The target is a bacterial thioredoxin family protein.

Target sequence: MSELSLNTLEELDEVLKQDKGVLLYFSTPQCNVCKVLRPKLMQLFEEHYPEIKRYYIDTTTAVELSAQHSVFTVPTILLFLDGKEFVRKSRNFSPAELISEIRRPWEIMHS

Starting nanobody, numbered sequentially along its chain: DVQLVESGGGLVQPGGSLRLSCAASESIVSSYLMAWYRQGPGEQRELVAVIFRSGGTSYADSVKGRFTISRDNAKNMVYLLMSNLRPEDTAVYYCNRSTRGPWGQGTQVTVSS

Modelled complex:
């Protein structure tokens, strides 16, 4: 897997200050649905939004980070644009619809 | 303009070790998270390791336990110690503070018997 892990709020703050687009993928090692979804989602983001930096968060070890962002179920994704939460999806969502949803806001940020 | 110069690559046998170095032209190593990336033939550049300003580190699963990122703020240097190298580690390695350039020329690591 190519995404690096974030574990602390301080690490997340550094990432959000440094990058214009950040996708957080919340999961656990025991989440089989997460394991199936993860490669599909990451391939689409690499293809459509290679400049959005992507991180993996294990909710069983990054407990404070997960709780402070109100992430209580997995899989959950959070997308940040300019350091502000823009999209939140939990459990059942369409990766393709997510890719389409991001298009216009991302283009506006890069205009 | 920040310039990044990677060095320390080379040809090594499987199981071997290399230490990569990254020199930055400005005092950015202490002010930003720093990272190593790699790009294999015909592949996209991938994030391999990161070191945060706090000193925390994070690694891709494929290199965890084998690679160690470190830095020397006084010398404005970032390092990647690679051990137990495998053919799949063959790539051009780059350091950067961001996924968007500027990028250095990189340093080639080739793992082959």
């Amino acid at each position: 897997m190519s995404e690096l892990s974030l574990n602390t709020l301080e690490e997340l703050d550094e990432v959000l200050k440094q990058d214009k687009g950040v996708l957080l993928y919340f999961s656990t090692p025991q989440c089989n649905v997460c394991k199936v979804l993860r490669p599909k989602l990451m391939q689409l983001f690499e293809e459509h939004y290679p400049e959005i930096k992507r991180y993996y968060i294990d909710t069983t070890t990054a407990v404070e980070l997960s709780a402070q962002h109100s992430v209580f179920t997995v899989p959950t994704i959070l997308l940040f644009l300019d350091g502000k939460e823009f999209v939140r999806k939990s459990r059942n969502f369409s990766p393709a619809e997510l890719i389409s949803e991001i298009r216009r806001p991302w283009e506006i940020m890069h205009s | 303009d920040v310039q990044l110069v990677e060095s320390g690559g080379g040809l090594v046998q499987p199981g071997g070790s290399l230490r990569l170095s990254c020199a930055a032209s400005e005092s950015i190593v202490s002010s930003y998270l720093m990272a190593w990336y790699r790009q294999g033939p015909g592949e996209q550049r991938e994030l391999v390791a990161v070191i945060f300003r706090s000193g925390g580190t994070s690694y891709a699963d494929s290199v965890k336990g084998r690679f160690t990122i470190s830095r020397d703020n006084a010398k404005n240097m970032v390092y990647l110690l690679m051990s137990n190298l495998r053919p799949e580690d063959t790539a051009v390695y780059y350091c950067n503070r961001s996924t968007r350039g500027p990028w250095g020329q990189g340093t080639q690591v080739t793992v082959s018997s």

All structures and binding changes here come from a computational model that scores predicted interfaces, and none is measured.

Step 1 mutates the nanobody's CDR2 with F52->N, R53->I and G56->D, and the modelled interaction gets much weaker. The variant cannot be placed reliably on the target. In the starting design, F52 rests against target L6, E11 and E14, and R53 forms a salt bridge with E14. The mutations remove that ring and that charge and put an acid near target E11, so any of them could be responsible.

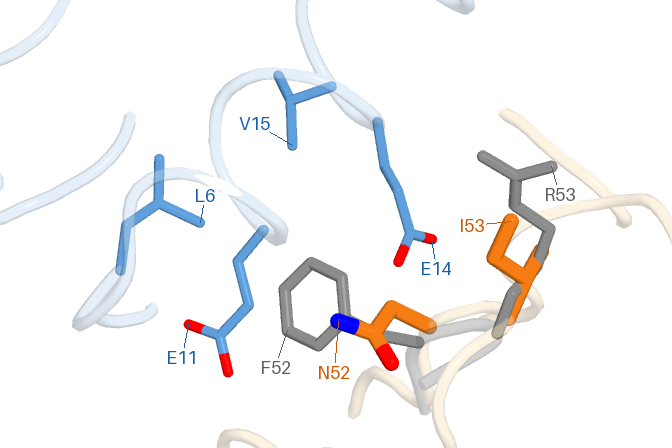
F52->N and R53->I laid onto the earlier pose near target L6, E11, E14 and V15, with old side chains gray, new ones orange and target residues blue. Each close-up shows one of several predicted models, with close polar atoms joined by dashes; the text follows the consensus of the predictions, so the two can differ.

Step 2 makes T99->H in CDR3 of the starting design and is predicted to bind more weakly. T99 lies against target K53, on a strand. The histidine variant has no dependable pose, so a poor fit of the larger ring beside that lysine is only a guess.

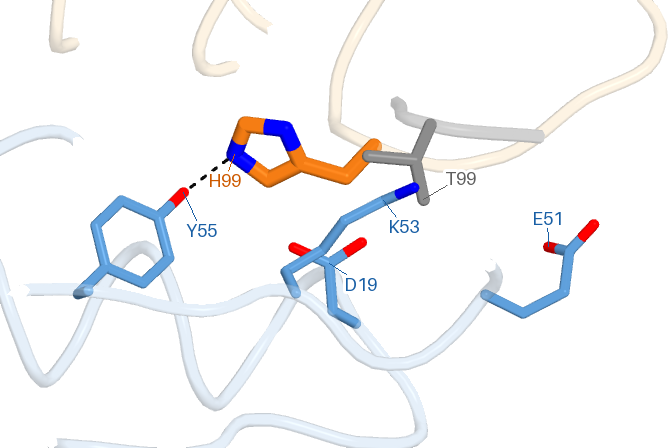
T99->H beside target D19, E51, K53 and Y55.

Step 3 combines F52->Y, S54->E and R100->Y, and scores below the starting design. Its position on the target is uncertain. Binder S54 sits at the edge of target E10 and E14, where another acid could be repelled, and tyrosine at 100 cannot keep the arginine's salt bridge to target E51. The starting design remains the current lead.

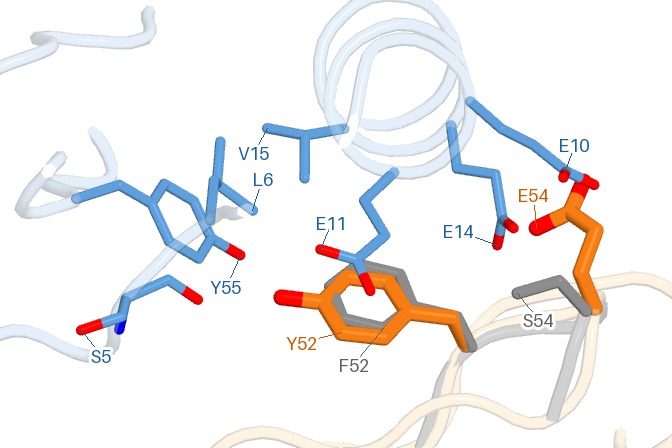
F52->Y and S54->E laid onto the earlier pose near target L6, E10, E11 and E14.

Step 4 introduces L33->K, Y59->K and T99->D, which together are predicted to boost binding greatly. In CDR1, L33 touches only target Q18. K33 keeps the backbone hydrogen bond to Q18, lies along E14 and V15 of the same helix and forms a salt bridge with D19. Binder D99 pairs with target K53 and contacts K20, although it also comes near the like-charged D19. Position 59 stays peripheral.

Elsewhere, binder Q44, L47 and F52 gain contacts with target P50, K53 and V15, respectively. The new charge pairs are a plausible source of the gain, though this step cannot apportion it. All three mutations carry forward in the current lead.

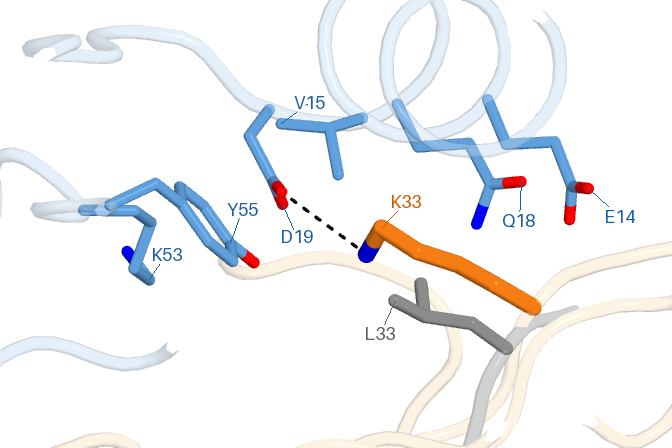
L33->K among target E14, V15, Q18 and D19.

Step 5, K33->T with K59->Y, is computed to be strongly unfavorable. T33 hydrogen bonds to target E14 and keeps the backbone bond to Q18, but loses the D19 salt bridge and the lysine's packing along the helix. Binder D99 also loses its salt bridge to target K53. New hydrogen bonds from binder Y37 and R100 apparently do not compensate. Position 59 only grazes the target either way, making 33 the likelier cause.

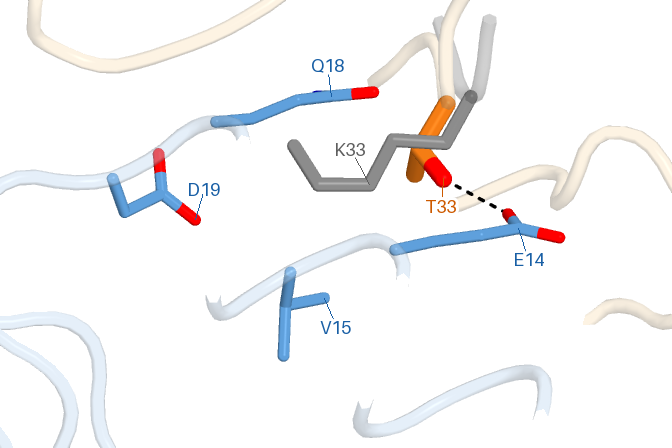
K33->T beside target E14, V15, Q18 and D19.

Step 6 pairs S58->N with D99->S, and the variant is predicted to bind far more weakly than the current lead. No trustworthy pose emerges. Binder S58, in CDR2, touches target L4 and hydrogen bonds to the backbone of S5, a fit that a longer side chain might disturb. Serine at 99 cannot form a salt bridge with target K53.

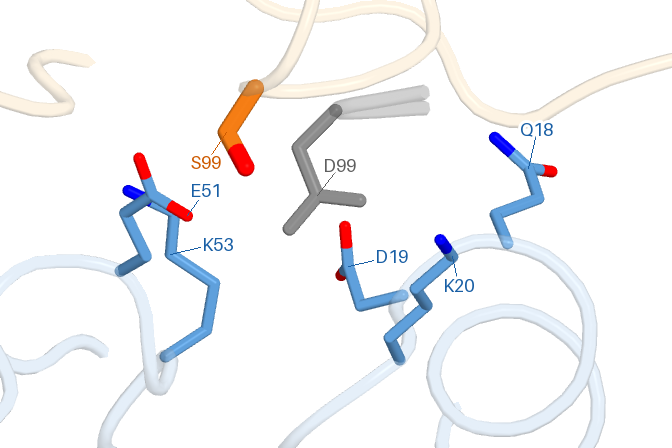
D99->S near target D19, K20 and K53.

In step 7, R53->T makes the modelled interaction stronger. By this point binder R53 touches target E14 and bonds to it through the backbone, but forms no salt bridge. T53 preserves those contacts and adds a side-chain hydrogen bond to E14. A short hydroxyl-bearing residue seems to meet this glutamate better than a long, flexible cation does. T53 joins the current lead.

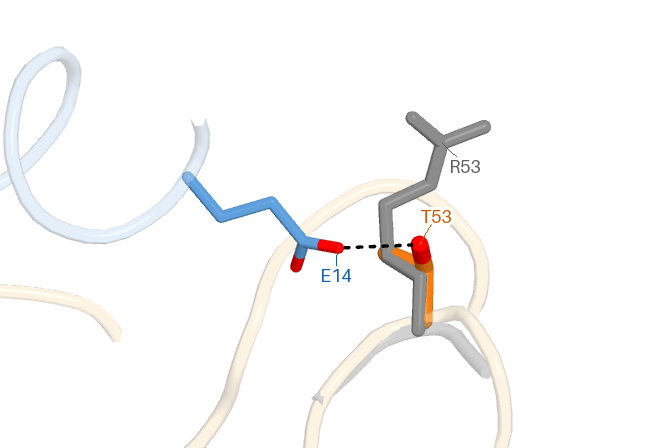
R53->T next to target E14.

Step 8 applies T53->K, K59->Y and D99->S, and scores far below the current lead. The binder's new lysine loses the threonine's side-chain hydrogen bond to target E14 and gains no salt bridge. S99 still touches the target's K53, but lacks the aspartate's charge pairing with it and its hydrogen bond to the K20 backbone. Either loss could contribute, while position 59 remains marginal.

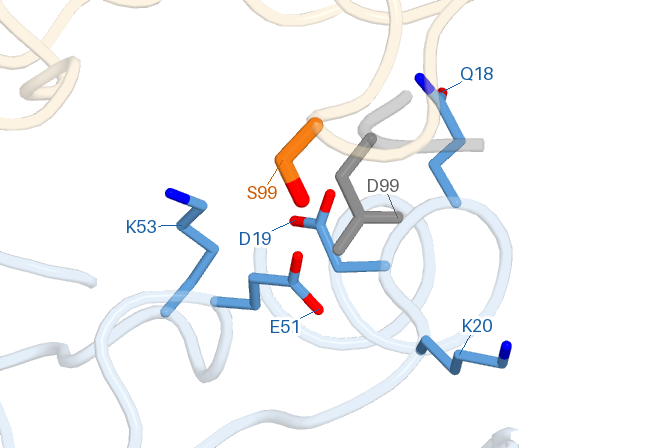
D99->S with target Q18, D19, K20 and K53.

Step 9 makes Y32->F in CDR1, leaving predicted binding essentially unchanged. Both rings lie against target Q18, which suggests that the tyrosine hydroxyl adds little. The current lead keeps Y32.

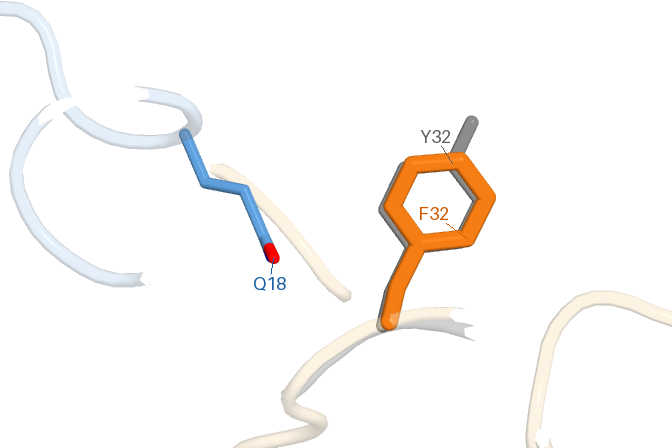
Y32->F against target Q18.

With T53->L and S58->F in step 10, the modelled interaction becomes much weaker. The model cannot settle on a pose. Both mutations exchange a small hydrogen-bonding side chain for a larger hydrophobic one, ruling out the side-chain bonds to target E14 and to the S5 backbone. The phenylalanine may also crowd the target's N-terminal loop.

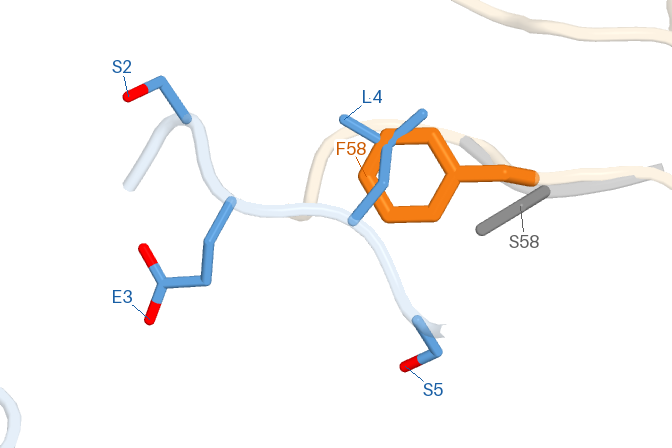
S58->F laid onto the earlier pose beside target S2, E3, L4 and S5.

Step 11, F52->T plus S58->T, is predicted to diminish binding sharply. This complex is also too uncertain to read contacts from. In the current lead, F52 spans target L6, E11, E14 and V15, a surface that threonine is probably too small to cover. T58 retains a hydroxyl but adds a branch near target L4, and its effect cannot be separated.

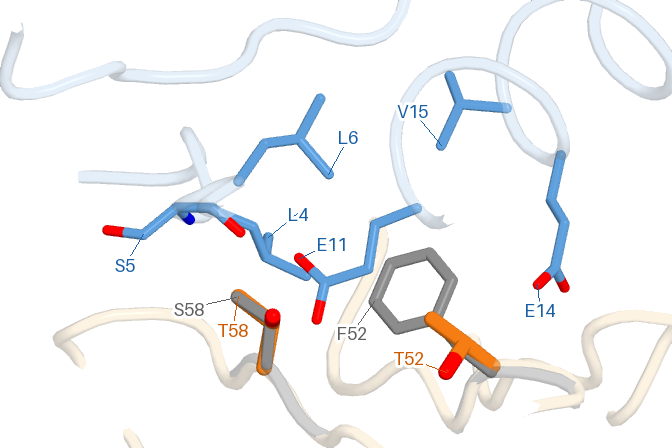
F52->T and S58->T laid onto the earlier pose near target L4, S5, L6, E11, E14 and V15.

Step 12 reverts a single position, D99->T, and is computed to be highly unfavorable. T99 still touches target K53, but the salt bridge is gone, along with the contact with K20 and the hydrogen bond to its backbone. Binder L47 shifts from target K53 to Y55. This isolates the aspartate's value: its interactions with the two lysine residues appear to outweigh any repulsion from target D19.

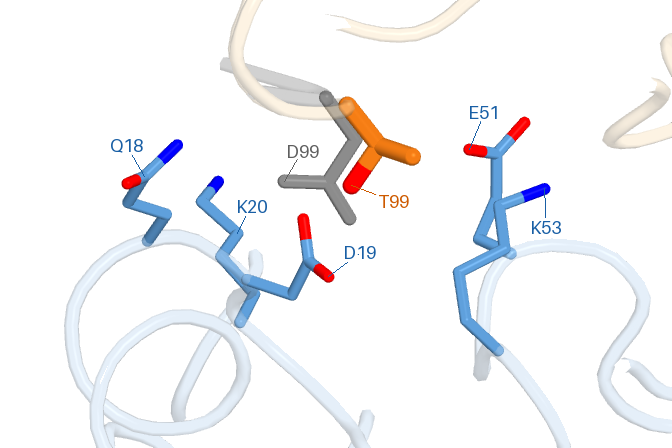
D99->T near target D19, K20 and K53.

Step 13 brings in K33->R and G56->L, and the design is predicted to bind much more weakly. R33 keeps the salt bridge to target D19 and adds a hydrogen bond to Y55, but loses the lysine's contacts with E14 and V15. L56, like the glycine, only brushes target E11. Positive charge alone may not suffice at 33, although the leucine could share the blame.

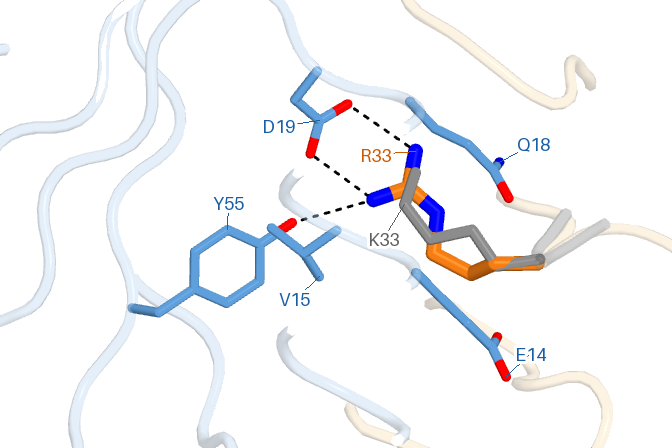
K33->R among target E14, V15, Q18, D19 and Y55.

Step 14 changes CDR3 with S98->Q and D99->Y, and scores well below the current lead. The variant finds no reliable placement. Binder S98 sits against target Q18, where glutamine would need more room. Tyrosine at 99 removes the carboxylate that pairs with target K53, which may be enough to explain the drop given step 12.

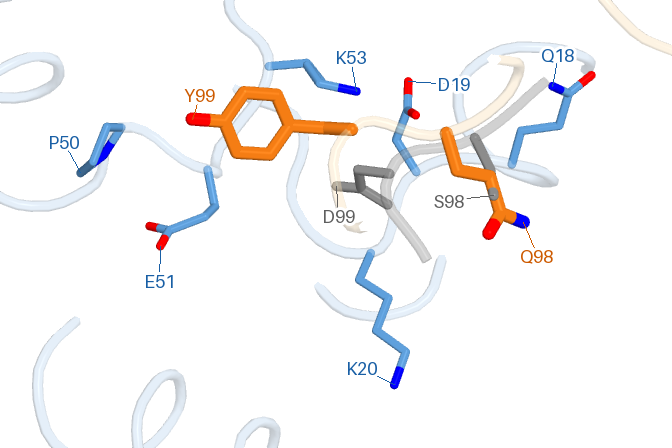
S98->Q and D99->Y near target Q18, D19, K20 and K53.

In step 15, T53->G greatly weakens the modelled interaction. Glycine keeps the backbone hydrogen bond to target E14, but has no side chain to bond with it or lie against it. Binder D99 also loses some contact with target K20. The backbone bond alone seems insufficient, and glycine may loosen CDR2 as well.

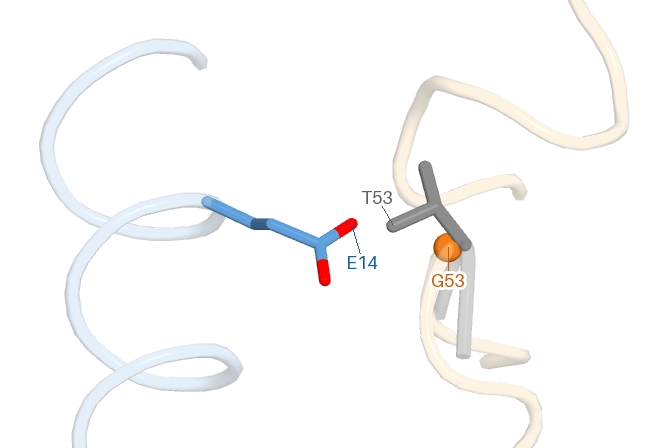
T53->G next to target E14.

Step 16 makes V50->I, F52->Y and K59->I, which is computed to be very unfavorable. Binder I50 keeps the valine's contact with target L4 and reaches Y55. Y52 retains L6, E11 and E14 but loses V15, and position 59 remains at the fringe. A hydroxyl may sit poorly on this partly hydrophobic patch, but these modest contact changes do not clearly explain so large a drop.

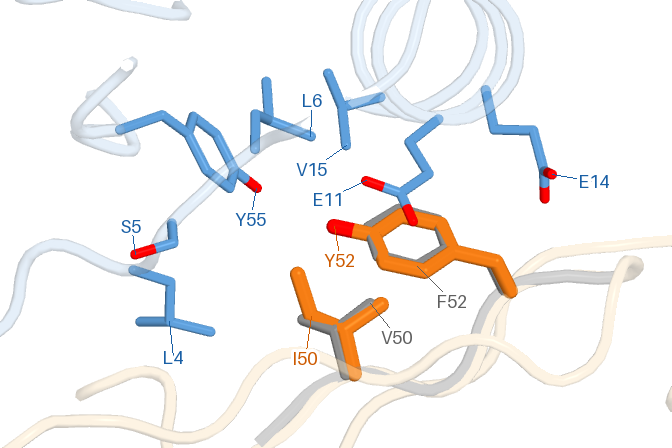
V50->I and F52->Y near target L4, L6, E11, E14, V15 and Y55.

Step 17 combines Y32->F with G56->S and is predicted to bind more tightly. F32 rests on target Q18 as the tyrosine does. Where G56 scarcely reaches target E11, S56 hydrogen bonds to it. Since Y32->F alone makes no appreciable difference on the same lead in step 9, the serine probably supplies the gain. Both mutations are kept.

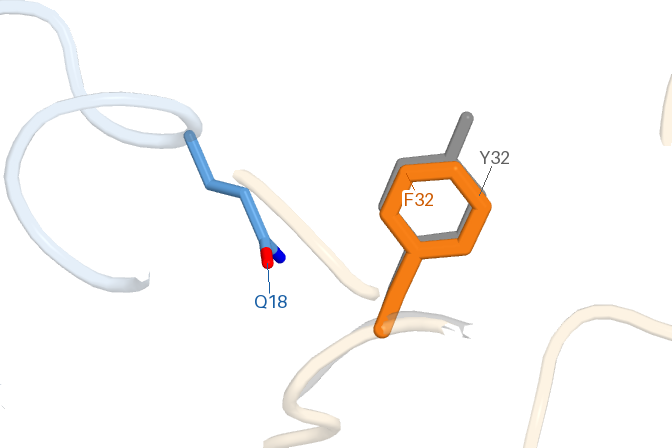
Y32->F beside target Q18.

The step 17 design is the best of the run. It carries Y32->F, L33->K, R53->T, G56->S, Y59->K and T99->D, has a confidently modelled interface and is predicted to bind far more tightly than the start.

Final sequence: DVQLVESGGGLVQPGGSLRLSCAASESIVSSFKMAWYRQGPGEQRELVAVIFTSGSTSKADSVKGRFTISRDNAKNMVYLLMSNLRPEDTAVYYCNRSDRGPWGQGTQVTVSS

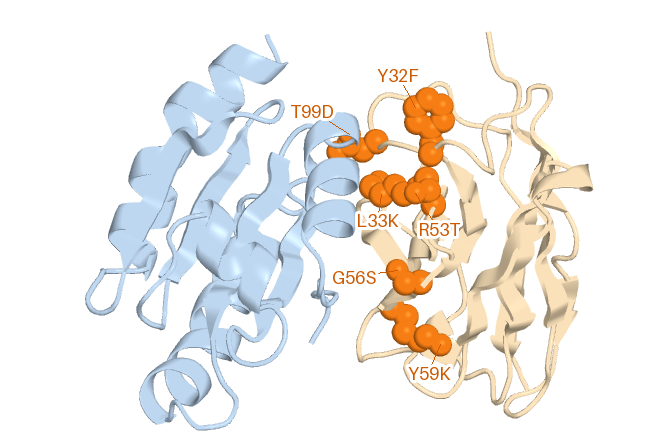
The final complex, with the target pale blue, the binder pale orange and side chains that differ from the start shown as orange spheres.

On this target, the predictions favor a binder that follows the helix from E11 to Q18 and pairs with the charges just beyond it. Binder position 99 favors aspartate, which engages target K53 and the K20 backbone. Position 33 favors lysine, lying along E14, V15 and Q18 and ending at D19. The helix glutamates are well served by small hydroxyl side chains, with threonine at binder 53 for E14 and probably serine at 56 for E11. The clearest single-mutation evidence is for binder D99 and T53.

The predictions also favor retaining binder F52 over target L6 and V15, and S58 against the L4 and S5 loop, although both are only ever changed alongside other residues. Binder L47 and V50 cover target L4, and R100 ends up paired with target D82. Position 32 accepts either phenylalanine or tyrosine, and 59 makes little contact.

The choices to avoid, by these predictions, are a neutral residue at binder 99 and glycine or a long cation at 53. With less certainty, the same goes for threonine or arginine at 33, a more polar residue at 52, and anything larger than serine at 58.